# Designing an antibody Fv against an acyl-CoA thioesterase

The target is an acyl-CoA thioesterase from Actinomycetes: MFVHRIRVRYSECDQQGVMFVGHYMFYYDVALTELWRAHVCRYQDMVEKGDDMMVAESRLRYVRSARFDDQVDIEIPIHHLGTTSVITRPVFRVDGQVITEGEVRHVFIDPAANSKKPIPDYVRTALSTIE

The starting Fv, numbered sequentially along each chain: VH: QVQLVQSGAEVKKPGSSVKVSCKTSGGIFFNVSLNWVRQAPGQGPEWMGRVALVYGFINYAQKFQGRITITADKSTSTAYMELSSLTSEDTAIYYCARSHGMAFGGGPAYWGQGTLVTVSS VL: QSVLTQPPSASGTPGQRVTISCSGSSSDDNLYDFNWYQHLPGTAPKLLMSSDSYRPSGVPARFSGSKSGTSASLAISGLRSEDEADYYCASLDISKIIDVFGGGTKLTVL

Predicted complex (target, then binder):
């Protein structure tokens, strides 16, 4: 299972030391980029092949707040590999405890044509090997 | 091909507002970040803000907070940047630029042609 | 807010190697993914390097990029007169979710 860790910085928090909710999707996006680097390719390599992907749906469920100086572990299990889409179920943890969880659907796109395309074989193969 | 086409040059008086449009083609609009960057004469580029509709996220550089509004119309694939309370220091070329499909990683990748805004009395 | 500092100018003769620096001003490891842009007057900026060292298709191999901590470097080997342009670095400040740009370097080919 892929995991990426990010430390919450002061500037990512409101005056009460609570991380802004918009940062969870940003943290997910960073973590997914690192998942790609580790298991698939550099994301830019994929785009150069004419393969891109876009978030079609996202949902987060906040259990409790991350705070300044927390180390947030972001787990990104691959839940489903469809024909054109990938569903991930990110889990955000602090000290092993779930603080936020979500479900994100990406759809693969031909960026020049602005149209859906199947998951490229090299991506499907790579993602299928994750745990 | 991803293309960003901006509205034409404008001449504005101090104290007024300007609204620059950026129409995208050849790419998915809702699911990417669209950035606004300006460059004043003799100065480096200055990032102004971004919209990432899929995340419900809009953010602005601190310098422009209170004067800038970035909006987007998904049906026309057009983003807008409005800057109010203009001064001569706002004279610049204003660019829109979009990311690849990961909204925050990779930064501005595809740029519009630029819109010259001149603020003079 | 993070600041990226570039030398305001650089120069070289055809065939030489030129390096343009880009230094972060903060002690934080906030700066994520350095990009480089080439800007010719009258045109839109062109993405030259991304993710510190990735060279997009269509960019000559004589361009290269690197990162060390909060600093980045663009190197141009085999300098050509067509390389005369303005060069800007940029990075994502992940703590504030903003992009920051350097002041730019005007490269003159002697």

All structures and effects on binding described here are computed predictions, and none has been confirmed by experiment.

## Heavy G101R and light L92F

Heavy G101R with light L92F is predicted to bind more weakly than the starting design. Originally, the backbone of heavy G101 in CDR-H3 hydrogen-bonds to target D52, and light L92 in CDR-L3 rests against target F26. The variant cannot be placed reliably on the target, so its contacts offer no explanation. The starting sequence remains the working design.

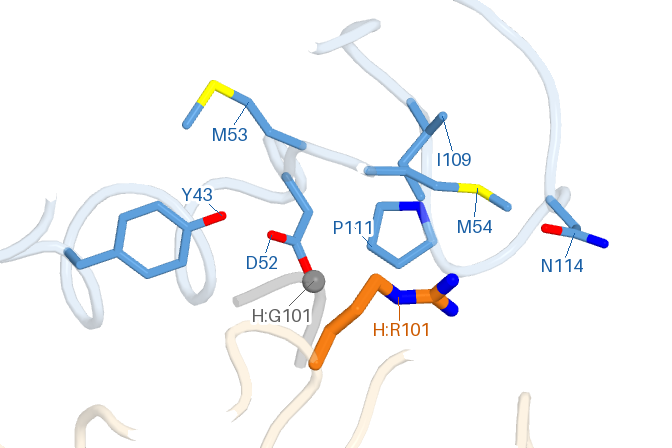
Heavy G101R near target Y43, D52, M53 and M54, with the old side chain gray, the new one orange and target residues blue. Here and below, any dashes link polar atoms that lie close in one sampled model; the text counts only contacts that most of the models share.

## Heavy Y110V and light I94F

Given heavy Y110V and light I94F, predicted binding drops. Both original residues are peripheral: heavy Y110 grazes target V47, and light I94 grazes target E12 and F26. Again no dependable binding arrangement emerges, leaving the cause unclear. Neither mutation is kept.

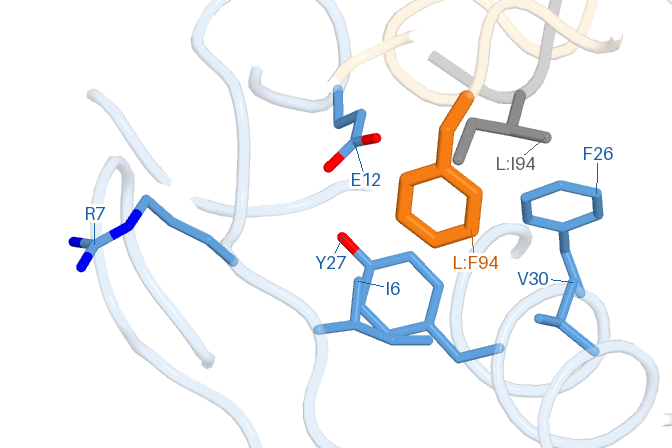
Light I94F near target E12, F26, Y27 and V30.

## Heavy F57M and light K96R

Heavy F57M and light K96R together strengthen predicted binding. In CDR-H2, heavy F57 lies against target G22, while methionine reaches both G22 and F26, perhaps because a flexible chain follows the helix surface better than a rigid ring. Light R96 stays marginal, brushing target Y10 as well as S11. Nearby, the light S95 backbone gains a hydrogen bond to target S11.

The gain comes despite heavy M102 leaving target T33 and light D33 approaching the like-charged target E34. Neither mutation can be credited alone, and both enter the working design.

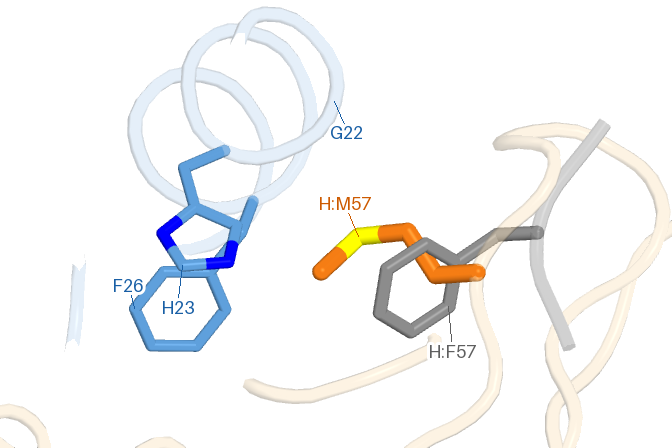
Heavy F57M beside target G22, H23 and F26.

## Heavy G105F and heavy G106F

For heavy G105F with heavy G106F, the computed verdict is a gain. Heavy G105 offers only a backbone hydrogen bond to target D29, and heavy G106 has no consistent partner. Now heavy F105 covers target F26, D29, V30 and T33, while heavy F106 lies against target T33, Y43 and Q44.

The rings probably bury helical surface that glycine, with no side chain, cannot cover. This apparently outweighs the loss of the backbone hydrogen bonds from heavy A103 and F104 to target D29. Both mutations are carried forward.

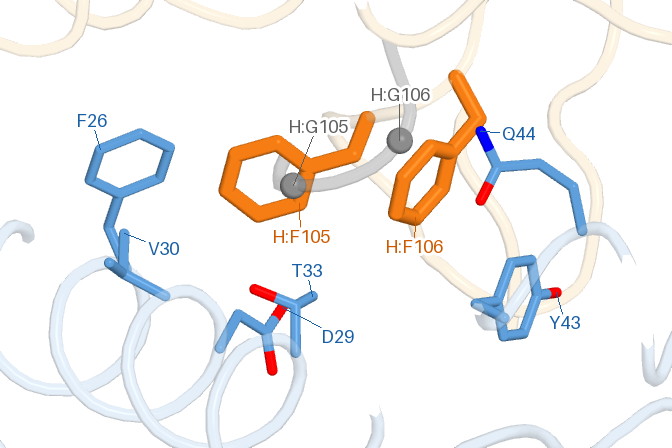
Heavy G105F and G106F against target F26, D29, V30, T33, Y43 and Q44.

## Light S57I and light S95T

Compared with the working design, light S57I with light S95T is predicted to be much weaker. The backbone of light S57 in CDR-L2 hydrogen-bonds to target E48, which isoleucine merely skims. Light S95 hydrogen-bonds to target S11, but threonine, despite retaining a hydroxyl, has no lasting contact. Branched side chains may fit these polar sites poorly. Heavy F105 also leaves target F26, and the pair is dropped.

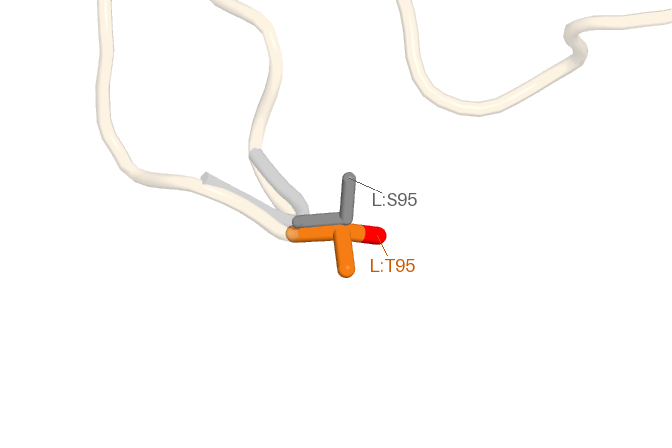
Light S95T, with the old binder laid onto the new pose and no target residue close enough to draw.

## Light S53D and light I94L

With light S53D and light I94L, predicted binding falls. Light S53 hardly reaches target R42, whereas aspartate forms a salt bridge with it. Light I94 now sits against target F26, as does its leucine replacement.

Locally this looks harmless or helpful, but farther away heavy G101 loses its hydrogen bond to target D52 and heavy M102 shifts from target D29 toward M53. These changes may offset the salt bridge. The working design stands.

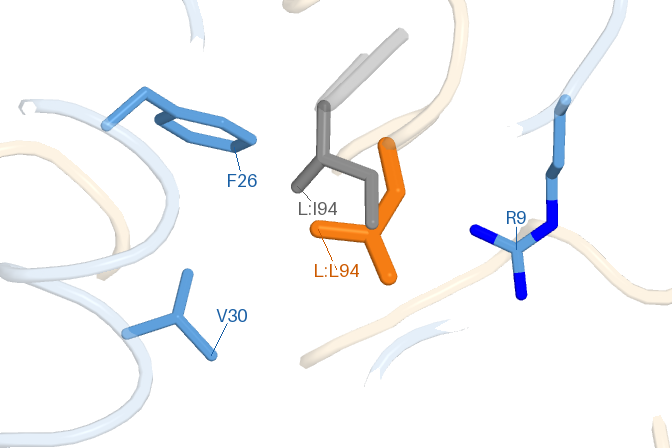
Light I94L near target R9, F26 and V30.

## Heavy G101S and heavy M102A

Heavy G101S and heavy M102A weaken predicted binding greatly. The heavy G101 backbone hydrogen-bonds to target Y43 and D52, while serine simply leans on Y43. Heavy M102 contacts target D29 and Y43 and makes a backbone hydrogen bond to the latter; alanine only brushes target D52, M53 and M54.

Heavy F105 also loses target F26 and V30. Glycine's backbone freedom and methionine's reach may together seat this loop, and both are retained.

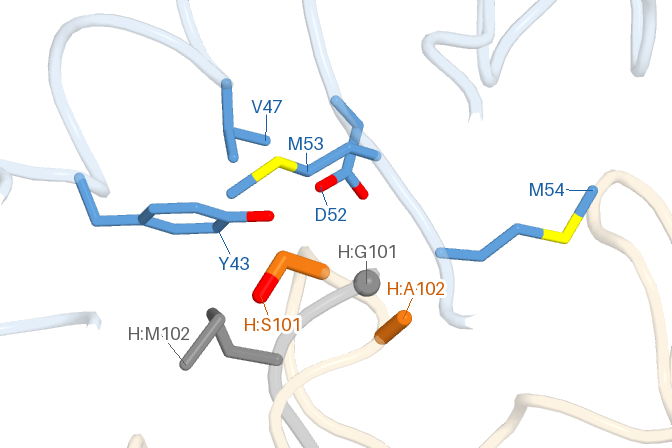
Heavy G101S and M102A near target Y43, D52, M53 and M54, with the old binder laid onto the new pose.

## Heavy F106L and light Y54V

The computed result for heavy F106L with light Y54V is a loss. Leucine keeps target Y43 but gives up the phenylalanine's contacts with T33 and Q44. Light Y54 in CDR-L2 spreads over target R42, Q44, D45 and E48, hydrogen-bonding to the Q44 backbone. Valine loses E48 and that bond, and light S51 loses its own hydrogen bond to target Q44. The smaller side chains probably leave this region less well covered. Neither is adopted.

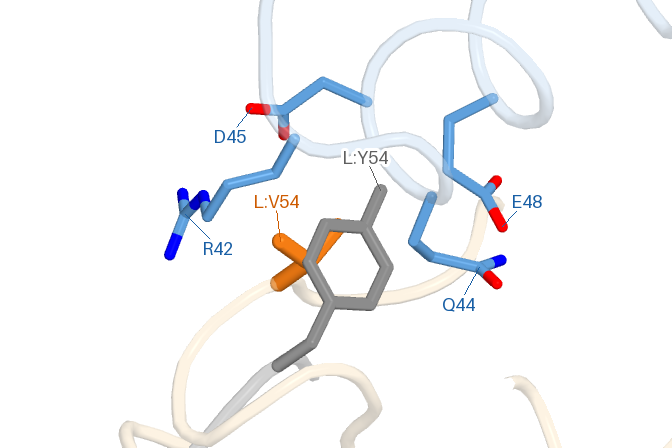
Light Y54V beside target R42, Q44, D45 and E48.

## Heavy V32M and heavy F105I

Against the working design, heavy V32M with heavy F105I is modelled as weaker. Heavy V32 in CDR-H1 just reaches target M54, and the longer methionine finds no stable partner. Heavy I105 retains target F26 and T33 but loses D29 and V30, suggesting that a broad ring suits this helix face better than a branched chain. The heavy G101 hydrogen bond to target D52 also disappears. The variant is set aside.

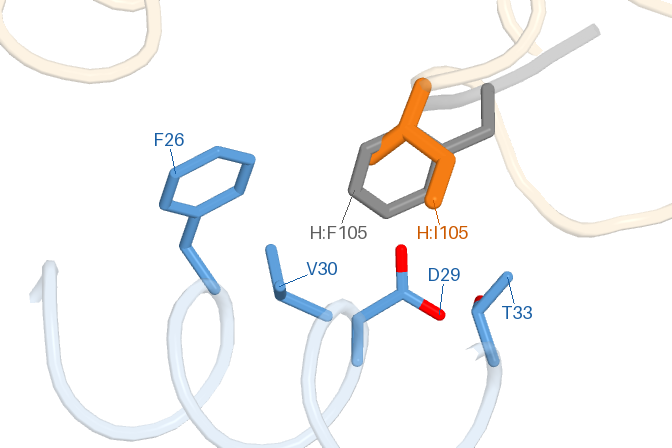
Heavy F105I against target F26, D29, V30 and T33.

## Heavy G26F and heavy M57I

Given heavy G26F and heavy M57I, expected binding drops sharply. Phenylalanine turns the glycine's faint contact with target N114 into a firm one. Isoleucine, however, only skims target G22 and M25, where methionine lies snugly against G22, and light S57 loses its hydrogen bond to target E48. Branching at heavy 57 or lost flexibility at heavy 26 could be responsible. Neither mutation is kept.

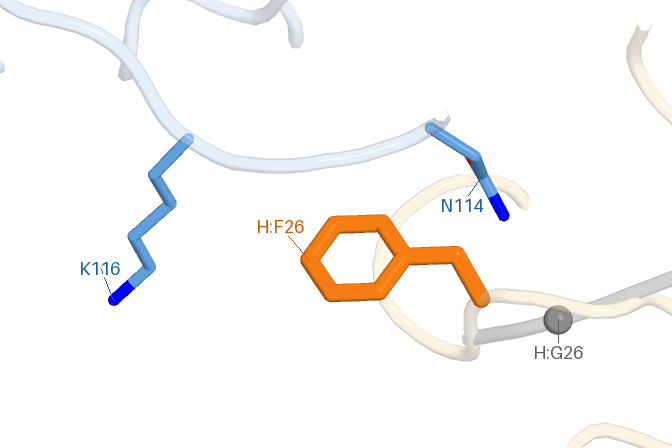
Heavy G26F near target N114 and K116.

## Heavy I28S and heavy F106Y

Heavy I28S and heavy F106Y weaken predicted binding substantially. Heavy I28 in CDR-H1 makes a hydrophobic contact with target M54 that the small, polar serine cannot maintain. Heavy Y106 holds target Y43 and Q44 but loses T33, and neighboring heavy F105 loses target F26. The added hydroxyl may displace the paired rings, though its effect is not isolated. The working design is unchanged.

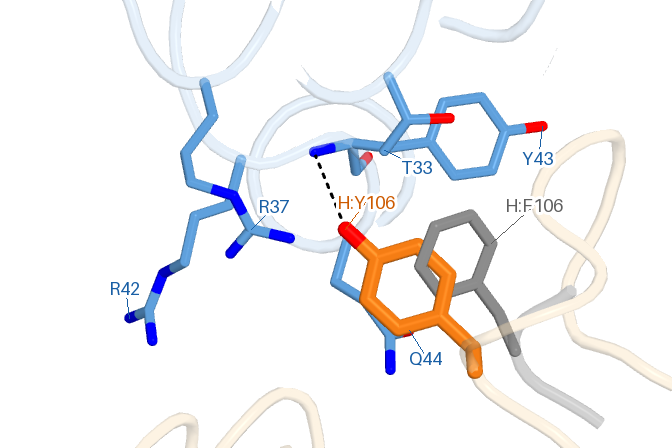
Heavy F106Y near target T33, Y43 and Q44.

## Light S95Y and light I97V

For light S95Y with light I97V, the computed verdict is a large loss. Serine hydrogen-bonds to target S11; tyrosine does so through its backbone and adds contacts with target I6, R7, R9 and E12. Shortening light I97 to valine preserves target F26 but loses H23.

Meanwhile, heavy Y55 leaves target V55 and heavy M102 no longer rests against target Y43. The added contacts at the edge may come at the expense of the central fit. Both mutations are discarded.

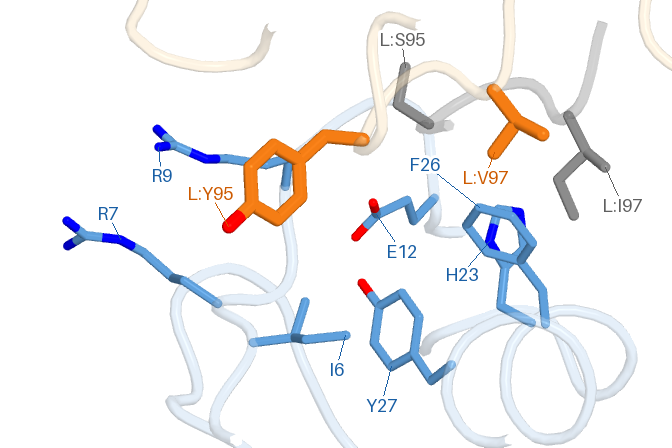
Light S95Y and I97V near target I6, R7, R9, E12, H23 and F26.

## Heavy H100R and heavy F106L

Relative to the working design, heavy H100R with heavy F106L is predicted to be far weaker. Heavy H100 nestles against target Y43 and V47, whereas arginine only grazes target Q44, V47 and D52. Heavy L106 contacts target Y43 and V47 but again misses T33 and Q44, and heavy G101 loses its hydrogen bond to target D52. Compact, flat rings seem to suit this patch better, and both original residues stay.

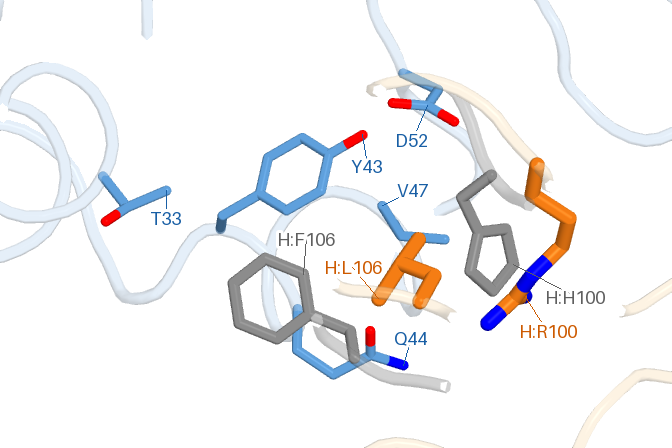
Heavy F106L and H100R near target T33, Y43, Q44, V47 and D52.

## Heavy H100R and heavy M102P

With heavy H100R and heavy M102P, predicted binding falls steeply. Arginine again trades the histidine's close fit for glancing contacts, forming no salt bridge with target D52. Proline only brushes target Y43, D52 and M53, losing methionine's contact with target D29 and its backbone hydrogen bond to Y43. Proline restricts the backbone and has no amide hydrogen to donate, which may disturb the loop; heavy G101 also loses its bond to target D52. Neither mutation is carried forward.

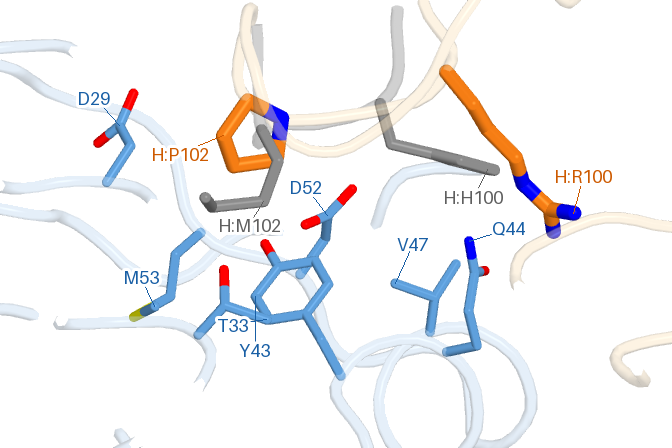
Heavy M102P and H100R near target D29, Y43, V47, D52 and M53.

## Heavy I28T and heavy F105Y

Heavy I28T and heavy F105Y weaken predicted binding by a wide margin. Threonine preserves isoleucine's contact with target M54, although it is more polar. Heavy Y105 keeps target V30 and T33 but loses F26 and D29. The clearer change is thus at heavy 105, where a hydroxyl may shift the ring, but threonine could contribute too. The working design stands.

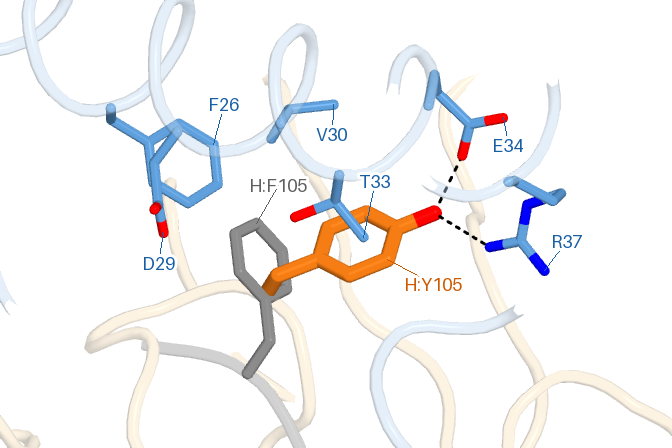
Heavy F105Y near target F26, D29, V30 and T33.

## Light N30D and light S53D

For light N30D with light S53D, the computed verdict is roughly neutral. In CDR-L1, aspartate converts the light N30 hydrogen bond with target R9 into a salt bridge. Light D53 again pairs with target R42, which serine scarcely reaches, while heavy F105 loses target T33. Such salt bridges may do little more than repay the cost of removing water from the charges. The pair is not adopted.

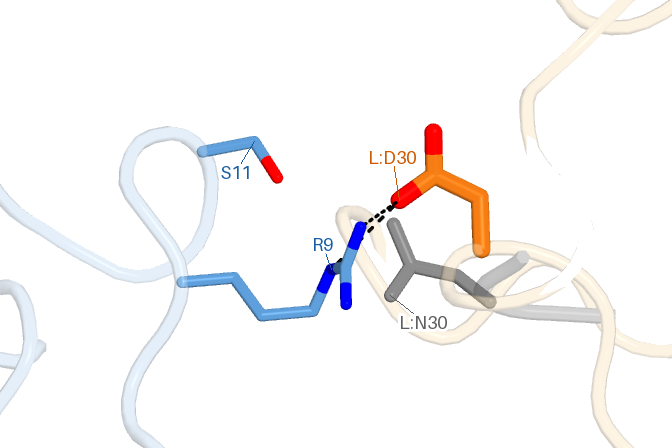
Light N30D beside target R9 and S11.

## The resulting design

The best design carries heavy F57M, G105F and G106F, plus light K96R. It is predicted to bind far better than the starting Fv, with moderate confidence in the modelled interface.

Its sequence is: VH: QVQLVQSGAEVKKPGSSVKVSCKTSGGIFFNVSLNWVRQAPGQGPEWMGRVALVYGMINYAQKFQGRITITADKSTSTAYMELSSLTSEDTAIYYCARSHGMAFFFGPAYWGQGTLVTVSS VL: QSVLTQPPSASGTPGQRVTISCSGSSSDDNLYDFNWYQHLPGTAPKLLMSSDSYRPSGVPARFSGSKSGTSASLAISGLRSEDEADYYCASLDISRIIDVFGGGTKLTVL

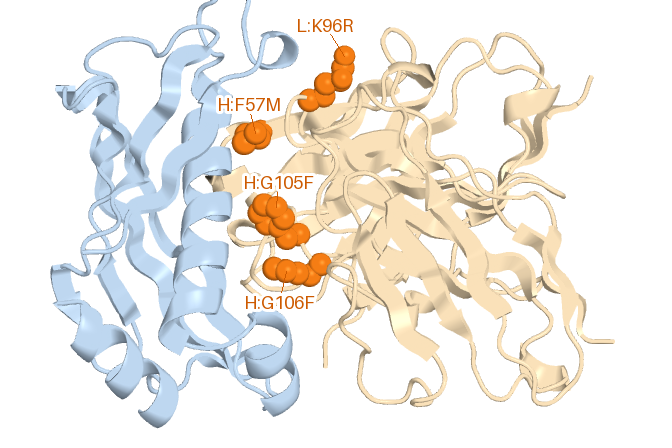
The final complex, with the target pale blue, the binder pale orange and the side chains that differ from the start as orange spheres.

## What this target wants from a binder

The predictions favor broad, nonpolar rings over the target's helical surface: phenylalanine at heavy 105 across target F26, D29, V30 and T33, and at heavy 106 against target T33, Y43 and Q44. They also favor heavy H100, G101 and M102, which combine close packing around target Y43 with backbone hydrogen bonds to Y43 and D52.

Around this center, the preferred model has hydrophobic heavy I28 on target M54, flexible heavy M57 on target G22, and light L92, I94 and I97 around target F26. Tyrosines supply both surface and hydrogen bonds, heavy Y55 at target D29 and light Y54 at target Q44. Small serines at light 57 and 95 bond to target E48 and S11.

The predictions disfavor variants with aliphatic or hydroxyl-bearing replacements at heavy 105 and 106, arginine at heavy 100, or substitutions at heavy 101 and 102. Extra bulk at the edge and salt bridges to target R9 and R42 bring no predicted gain in the combinations tried. Because every mutation comes paired with another, these preferences are inferences about individual positions.